# Fitting a nanobody to the tryptophan face of ClpS

An exposed tryptophan offers a binder a broad, flat surface from which to displace water, but covering it means accommodating its polar neighbours. This site on the Micrococcaceae ClpS, an adapter for the ATP-dependent Clp protease, posed that problem with tryptophans set among acidic and basic side chains. All structures and outcomes here were computed with a model, not measured.

Target sequence: MSVLTSHDPTAPRAAGPAPGEAVPGGATDTAVLERPREDLALDRPWNVVVWNDPVNLMSYVAYVFRTHFGYSESRAHRLMLEVHERGRSVVATGTREKAELHVGAMHGYGLWATLEQAED

Starting nanobody: EVQLVESGGGQVETGGSLRLSCQASGSFFSIYGFAWFRQRPGKEREFVATINTKTDRTTYGSSVKGRFTISRDNAKSTVYLQMNSLKPEDTAVYYCYAILFVRNSWGQGTQVTVSS

Structure prediction before any mutation:
Amino acid sequence: MSVLTSHDPTAPRAAGPAPGEAVPGGATDTAVLERPREDLALDRPWNVVVWNDPVNLMSYVAYVFRTHFGYSESRAHRLMLEVHERGRSVVATGTREKAELHVGAMHGYGLWATLEQAED
Amino acid sequence: EVQLVESGGGQVETGGSLRLSCQASGSFFSIYGFAWFRQRPGKEREFVATINTKTDRTTYGSSVKGRFTISRDNAKSTVYLQMNSLKPEDTAVYYCYAILFVRNSWGQGTQVTVSS
């Protein structure tokens, strides 16, 4: 599974506020509170949408999903079939920043991709 | 922000033709493409056609391929769906859809009814 696993392994842990290390400026207890699960989860997820484009072979599209996202062959094939048969597919979800990186990567692979916020 | 207004819907007999229009306004920067979707009675919204505005490449849903044609007229900021050889199964609300990089925009929909 890629960097998009269920946890945020890059979240700043208490590296800066290690026990006994004072934080100049008086913000000693806010670093942990700035990342409460509830606060971070208030942002609705963002969708990475790949659109069908006849210039791209189906096998190439599945290859991109497998290699970039680390998906199984079956999952990558299913997403590719959604793109082909339904005109588009939501191939990943995540924070806006992560979804933007994925859309940029899809563009680098030559896929037609956009970003949209998930609906209620 | 892009605003979309559909027109051209109505009632037509089996075998007939209609042309739907979608007038786009408000956007100046990056409309990547347009699509038509439809929602048939009791069904989920389904893909009908797309056009990529940079390449003019088009795609179609399997049930409409060969009968429907998506096109656009940049001078009129208008996207069309020419629907030929209409069948009762094509009865649906048809939605125009603007494909933007970050955000997408739907039209209000226009009813097409194909009678036997």
């Amino acid at each position: 599974m890629s960097v998009l696993t269920s946890h945020d392994p890059t979240a700043p842990r208490a590296a800066g506020p290690a026990p006994g290390e004072a934080v100049p400026g008086g913000a000693t207890d806010t670093a942990v509170l700035e990342r409460p699960r509830e606060d971070l989860a208030l942002d609705r997820p963002w969708n990475v949408v790949v659109w069908n484009d006849p210039v791209n072979l189906m096998s190439y599209v599945a290859y991109v999903f497998r290699t970039h996202f680390g998906y199984s062959e079956s999952r990558a094939h299913r997403l590719m079939l959604e793109v082909h048969e339904r005109g588009r597919s939501v191939v990943a979800t995540g924070t806006r920043e992560k979804a933007e990186l994925h859309v940029g990567a899809m563009h680098g692979y030559g896929l037609w991709a956009t970003l949209e916020q998930a609906e209620d | 922000e892009v605003q979309l207004v559909e027109s051209g819907g109505g009632q037509v007999e089996t075998g007939g033709s209609l042309r739907l229009s979608c007038q786009a306004s408000g956007s100046f920067f990056s409309i990547y493409g347009f699509a038509w979707f439809r929602q048939r009675p009791g069904k989920e919204r389904e893909f009908v056609a797309t056009i990529n505005t940079k390449t003019d490449r088009t795609t179609y849903g399997s049930s409409v391929k060969g009968r429907f044609t998506i096109s656009r007229d940049n001078a009129k900021s208008t996207v069309y769906l020419q629907m030929n050889s209409l069948k009762p199964e094509d009865t649906a609300v048809y939605y125009c859809y603007a494909i933007l990089f970050v955000r997408n925009s739907w039209g209000q929909g226009t009813q097409v009814t194909v009678s036997s």

Numbering runs sequentially along each chain rather than by an antibody scheme. Every replacement was made in the nanobody, and each mutant was built on and compared with the incumbent, the best design so far.

## The rim of the tryptophan patch

The first mutant combined Y32F in CDR1 with L100F in CDR3. Y32 had grazed the target's H107, W112 and T114, and L100 only T114. The result was a large predicted loss. Both phenylalanines made only light contact, and F32 no longer reached H107, a small change that did not explain the drop.

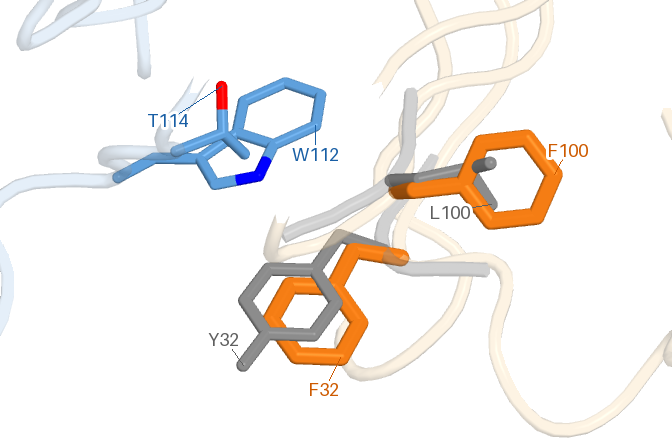
Y32F and L100F near the target's W112 and T114, with the old binder laid onto the new pose; old side chains are gray, new ones orange and target residues blue. Throughout, dashed lines are the polar contacts of just the one model drawn; the text follows the consensus of the predictions, so the two can differ.

F29S changed a CDR1 residue without steady target contact, while N52R changed a CDR2 residue resting on the target's W112. This mutant ranked worse. R52 kept that packing and formed a salt bridge with the target's D53, while the binder's T50 lost W112. An added ion pair evidently did not guarantee a gain.

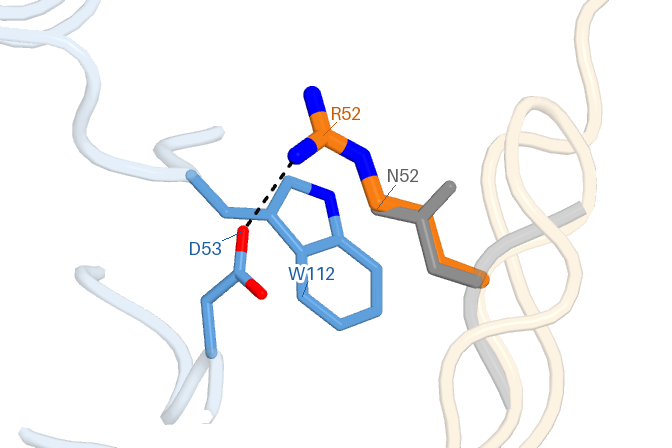
N52R beside the target's D53 and W112.

## The central face and its flanking loops

Next came R57L, Y97N, I99F and L100T. In CDR2, R57 had paired with the target's D53 and lain against P54 and V55. In CDR3, Y97 had covered the target's W51 and hydrogen-bonded to R88 and E116, I99 had spanned W51 and W112, and L100 had brushed T114. By the model, the mutant was far less likely to bind. It had no reliable pose, perhaps because several polar and nonpolar contacts were disturbed together.

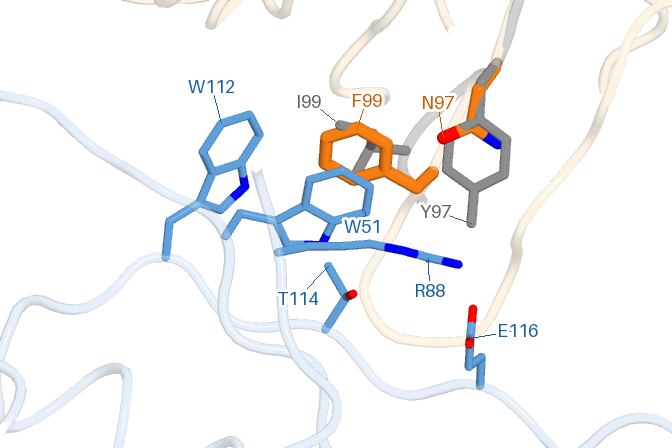
I99F and Y97N laid onto the earlier pose, near the target's W51, R88, W112 and E116.

T58M altered a CDR2 residue that skimmed the target's P54. Its partner, F101L in CDR3, removed a ring that lay against the target's V103 and H107. The prediction was essentially unchanged, and the incumbent stayed. M58 still skimmed P54, while L101 lost the packing but kept a backbone hydrogen bond to the target's L115, suggesting that the ring was dispensable.

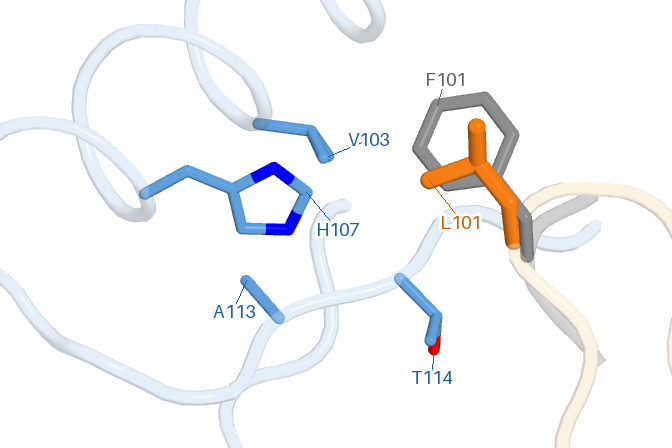
F101L beside the target's V103 and H107.

Y32T shortened the residue near the target's H107, W112 and T114, while I99Y enlarged the one across both tryptophans. The pair came out far behind in the prediction. No convincing complex emerged; a rigid ring may have fitted poorly where isoleucine had sat.

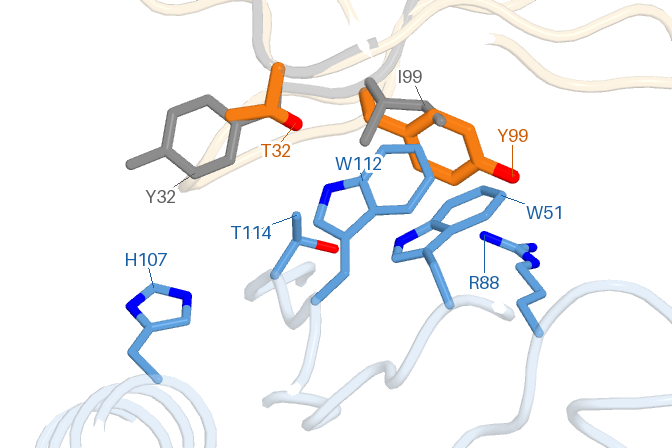
Y32T and I99Y laid onto the earlier pose, near the target's W51, H107 and W112.

Another mutant carried G33A, T50N, T59Y and L100P. G33 had just reached the target's W112 and L100 its T114; in CDR2, T50 had touched both tryptophans and T59 the target's N52 and P54. Binding was predicted to diminish sharply. The placement was uncertain, and crowding or a proline-distorted CDR3 were both possible causes.

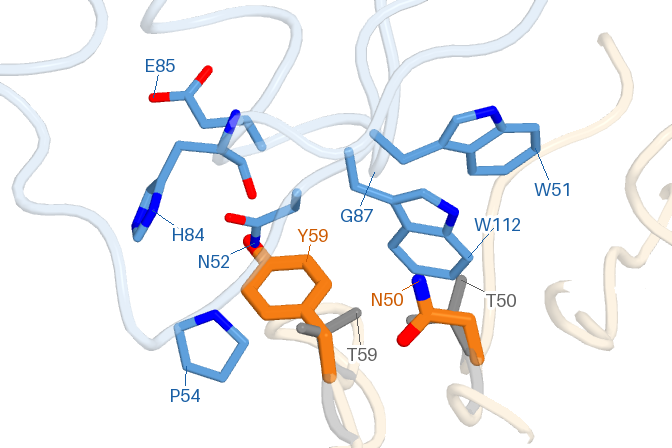
T59Y and T50N laid onto the earlier pose, near the target's W51, N52, P54 and W112.

## CDR3 along the target's strand

I31V and T53L, at CDR1 and CDR2 positions lacking steady contact, came with F101L and R103S. F101 had leaned on the target's V103 and H107, and the binder's R103 had grazed L115. The mutant ranked better, and all four replacements were carried forward. Both L101 and S103 made backbone hydrogen bonds to the target's L115. Serine may have let the loop settle against that strand, though its contribution was not isolated.

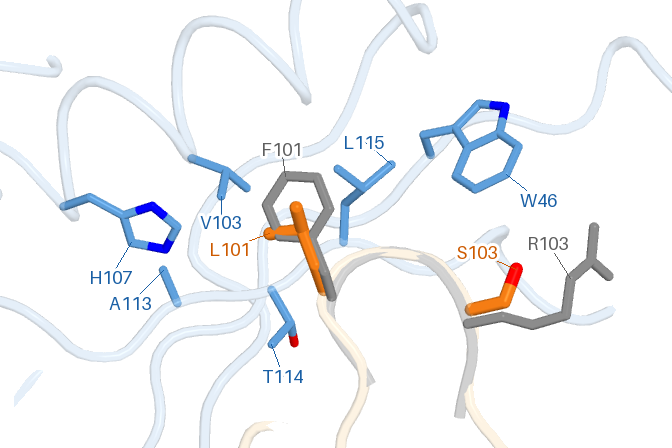
F101L and R103S near the target's V103, H107 and L115.

I99L reshaped the side chain on the target's tryptophans, and N104Y replaced a CDR3 amide hydrogen-bonded to the target's E116. A large predicted loss followed. The model could not place this mutant confidently; either the shifted branch point or the lost amide might have been responsible.

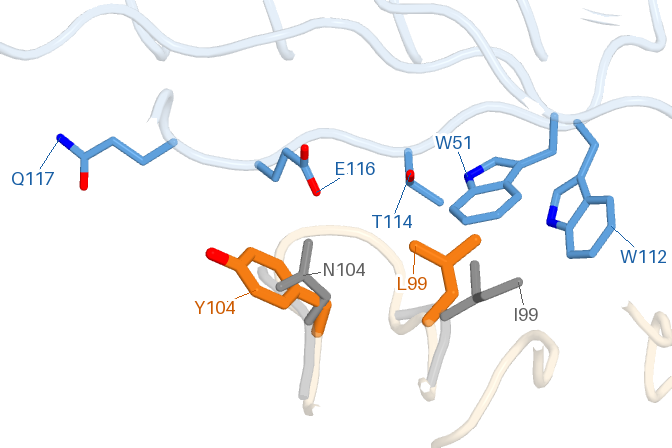
I99L and N104Y laid onto the earlier pose, near the target's W51, W112 and E116.

L101A and S103N changed the residues whose backbones bonded to the target's L115. This mutant ranked far worse. Those bonds survived and N103 gained packing on the target's W46, while the binder's T50 lost W112. Backbone pairing alone therefore seemed insufficient, although the contacts did not account for so large a fall.

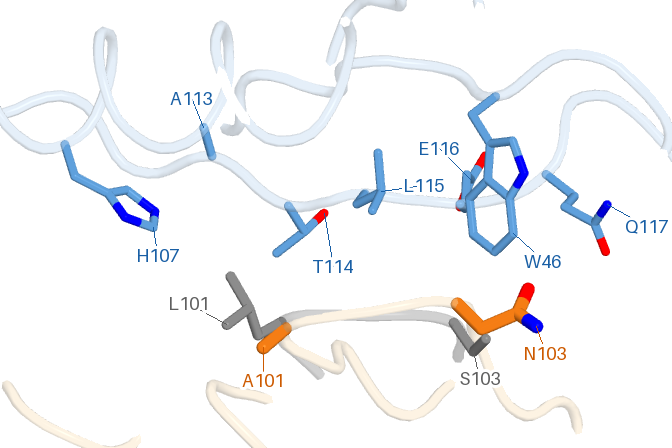
S103N and L101A near the target's W46, H107 and L115.

I99N and L101D put polar groups in place of the tryptophan-packing isoleucine and the leucine bonded to the target's L115. They were predicted to diminish binding greatly. No trustworthy pose remained, plausibly because amides and carboxylates are costly to strip of water against nonpolar surfaces.

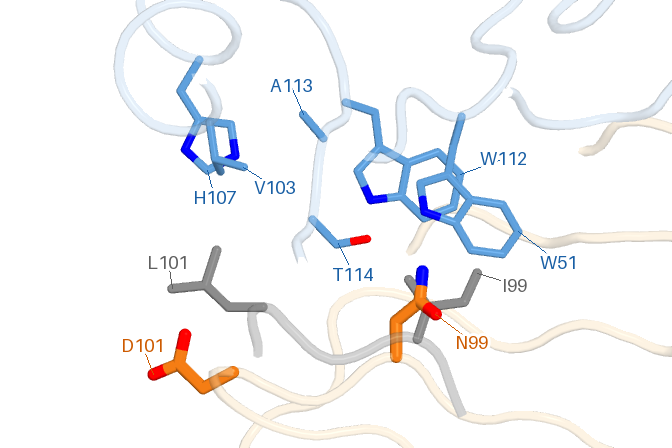
I99N and L101D laid onto the earlier pose, near the target's W51, V103 and W112.

## The flanking helix and the approaches to W112

Y32D replaced a tyrosine that by now packed against the target's H107, W112 and T114, and V102R a CDR3 valine lying on W46 and L115. The mutant came out ahead in the prediction and became the incumbent. R102 left W46, kept L115 and formed a salt bridge with the target's helical E100, despite the like charge of the target's R96 nearby. D32 made only glancing contact, and the binder's T50 lost W112. The ion pair was a plausible but unisolated source of the gain.

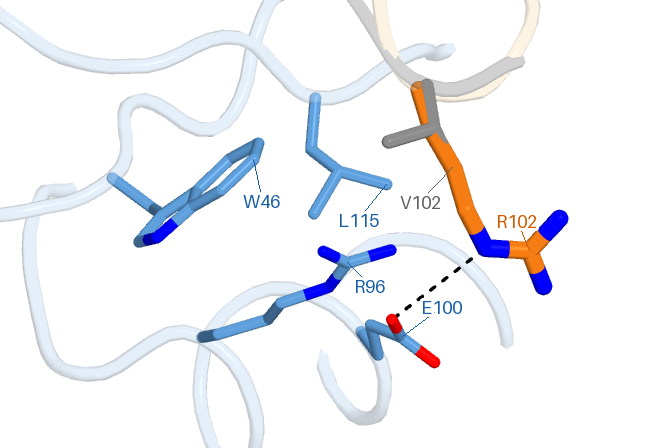
V102R among the target's W46, R96, E100 and L115.

T50R and L101Y enlarged the threonine on the target's W51 and the leucine paired with L115. By the model, binding became much less likely. No dependable pose was found. Since position 101 had earlier accommodated a ring, a bulky charge against W51 was the stronger suspect.

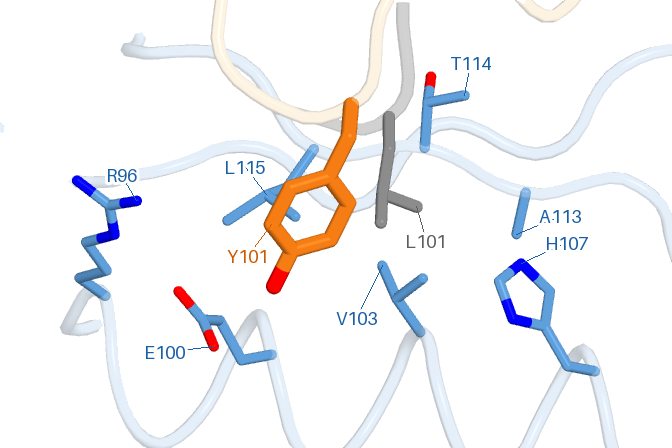
L101Y laid onto the earlier pose, near the target's E100, V103, H107 and L115.

G33Q, A35G, T50S and L101R arrived together. In CDR1, G33 had grazed the target's W112 and A35 its W51; T50 had rested on W51, and L101 had bonded to L115. The mutant fell far behind in the prediction. Without a credible complex, the effects of added bulk, added charge and lost methyl groups could not be separated.

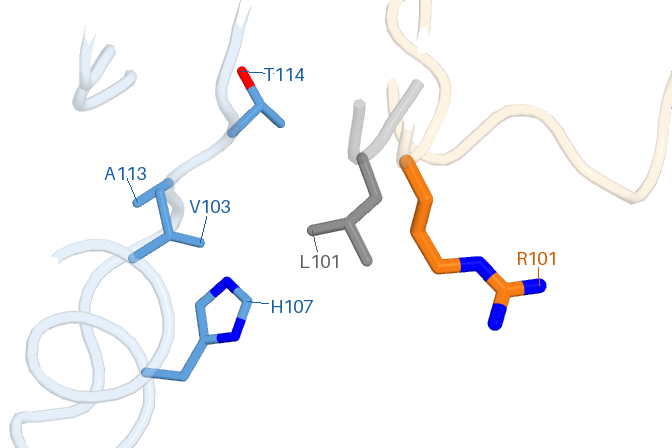
L101R laid onto the earlier pose, near the target's V103 and H107.

Within CDR1, F28I changed a residue with no steady contact, and D32L one that skimmed the target's W112 and T114. This was a predicted gain, and both were kept. The contacts stayed much the same and offered no explanation, though leucine may have suited the tryptophan's edge better than a charge.

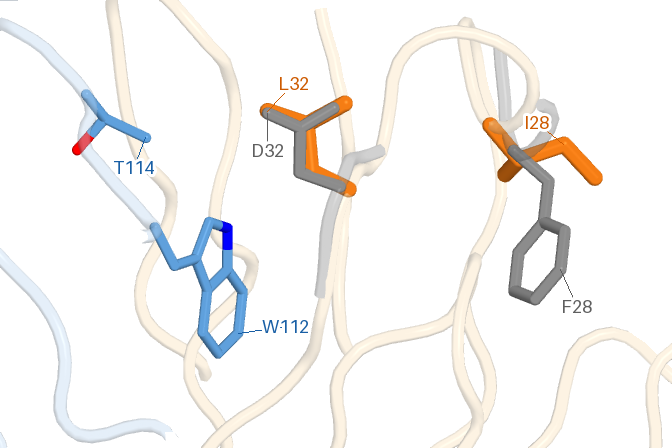
D32L and F28I, shown with the target's W112 and T114.

T50V, N52P, L100E and S103G replaced residues that had packed on the target's W51 and W112 and lightly touched T114 and L115, respectively, the backbone bond from S103 no longer being evident. The mutant ranked far worse. Its pose was unresolved; proline and glycine may have changed the shapes of the loops.

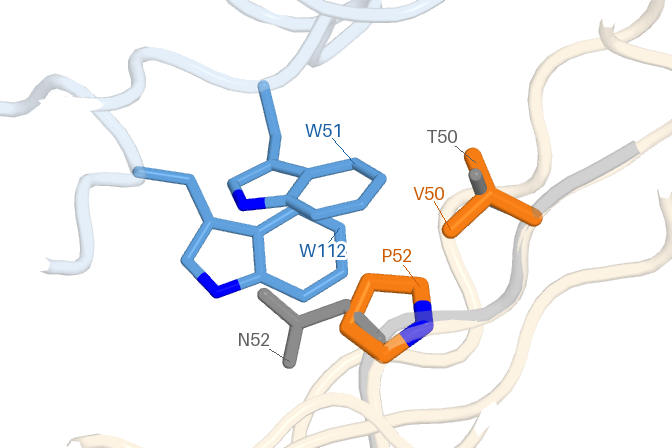
T50V and N52P laid onto the earlier pose, beside the target's W51 and W112.

The same positions, with the same prior contacts, then received T50R, N52F, L100S and S103Y. The predicted loss was steep. Again the model settled on no firm pose, consistent with crowding over the target's tryptophans but not proving it.

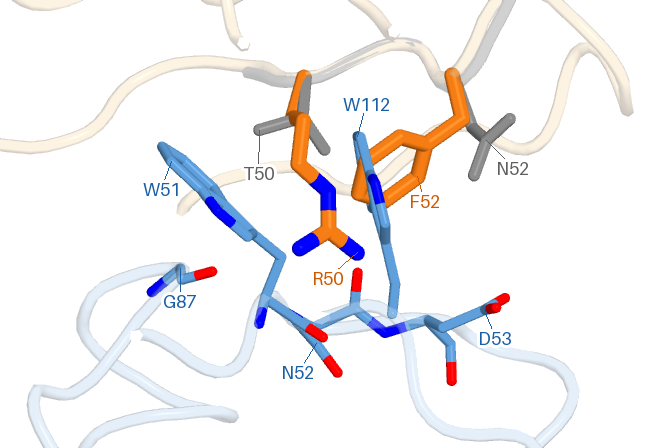
T50R and N52F laid onto the earlier pose, near the target's W51, D53 and W112.

G33F put a ring where glycine had grazed the target's W112, and I99L changed the isoleucine across W51 and W112. This mutant was far less likely to bind, by the model. It docked differently, with F33 against the target's H107, G110, L111 and W112, and L99 on both tryptophans and T114. The ring may have forced a poorer arrangement despite its new contacts.

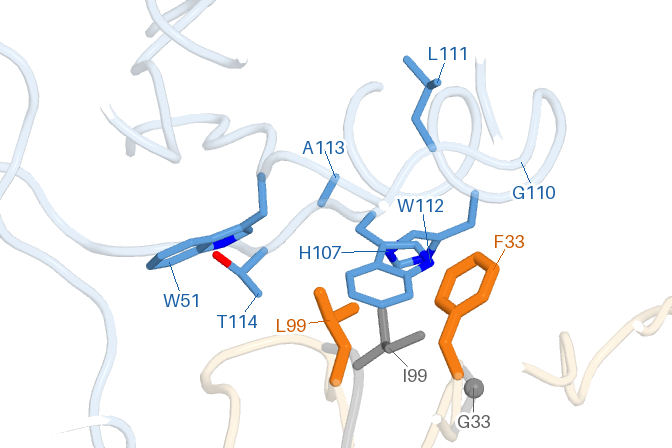
I99L and G33F near the target's W51, H107, L111 and W112, with the old binder laid onto the new pose.

## The interface as a whole

The best design carried F28I, I31V, Y32L, T53L, F101L, V102R and R103S. It ranked far better than the start, with a confidently predicted interface.

Final nanobody: EVQLVESGGGQVETGGSLRLSCQASGSIFSVLGFAWFRQRPGKEREFVATINLKTDRTTYGSSVKGRFTISRDNAKSTVYLQMNSLKPEDTAVYYCYAILLRSNSWGQGTQVTVSS

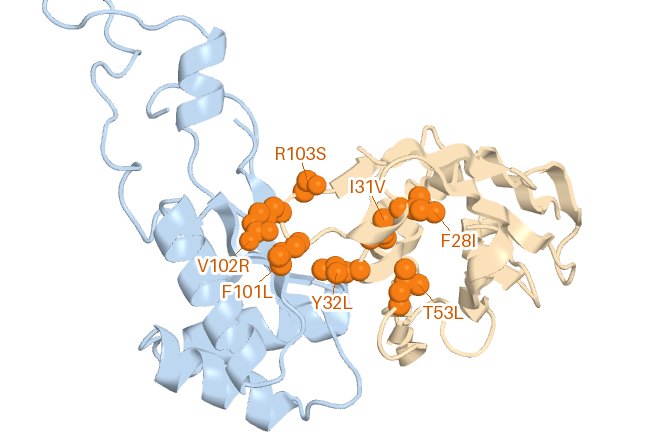
The final complex, with the target pale blue, the binder pale orange and side chains that differ from the start as orange spheres.

The predictions favored a binder that covered the target's W51 and W112 with I99, T50, N52 and Y97 and kept glycine at 33. Around that centre, the binder's R57 paired with D53, R102 paired with E100, Y97 hydrogen-bonded to R88 and E116, and N104 to E116. Its T59 rested on the target's N52 and P54, while the framework residues F37 and F47 covered R88 and R86–G87, respectively; these two were never varied. Binder position 101 bonded to the target's L115 through its backbone and accepted leucine or phenylalanine, and the best design had leucine at 32 and serine at 103.

Every mutant altering binder positions 33, 50, 52, 99 or 100 ranked worse, as did those with alanine, tyrosine or a charge at 101, though always alongside other replacements. The predictions thus favored preserving the compact centre, avoiding new bulk or charge over the tryptophans, and placing charged side chains at the rim, opposite a partner.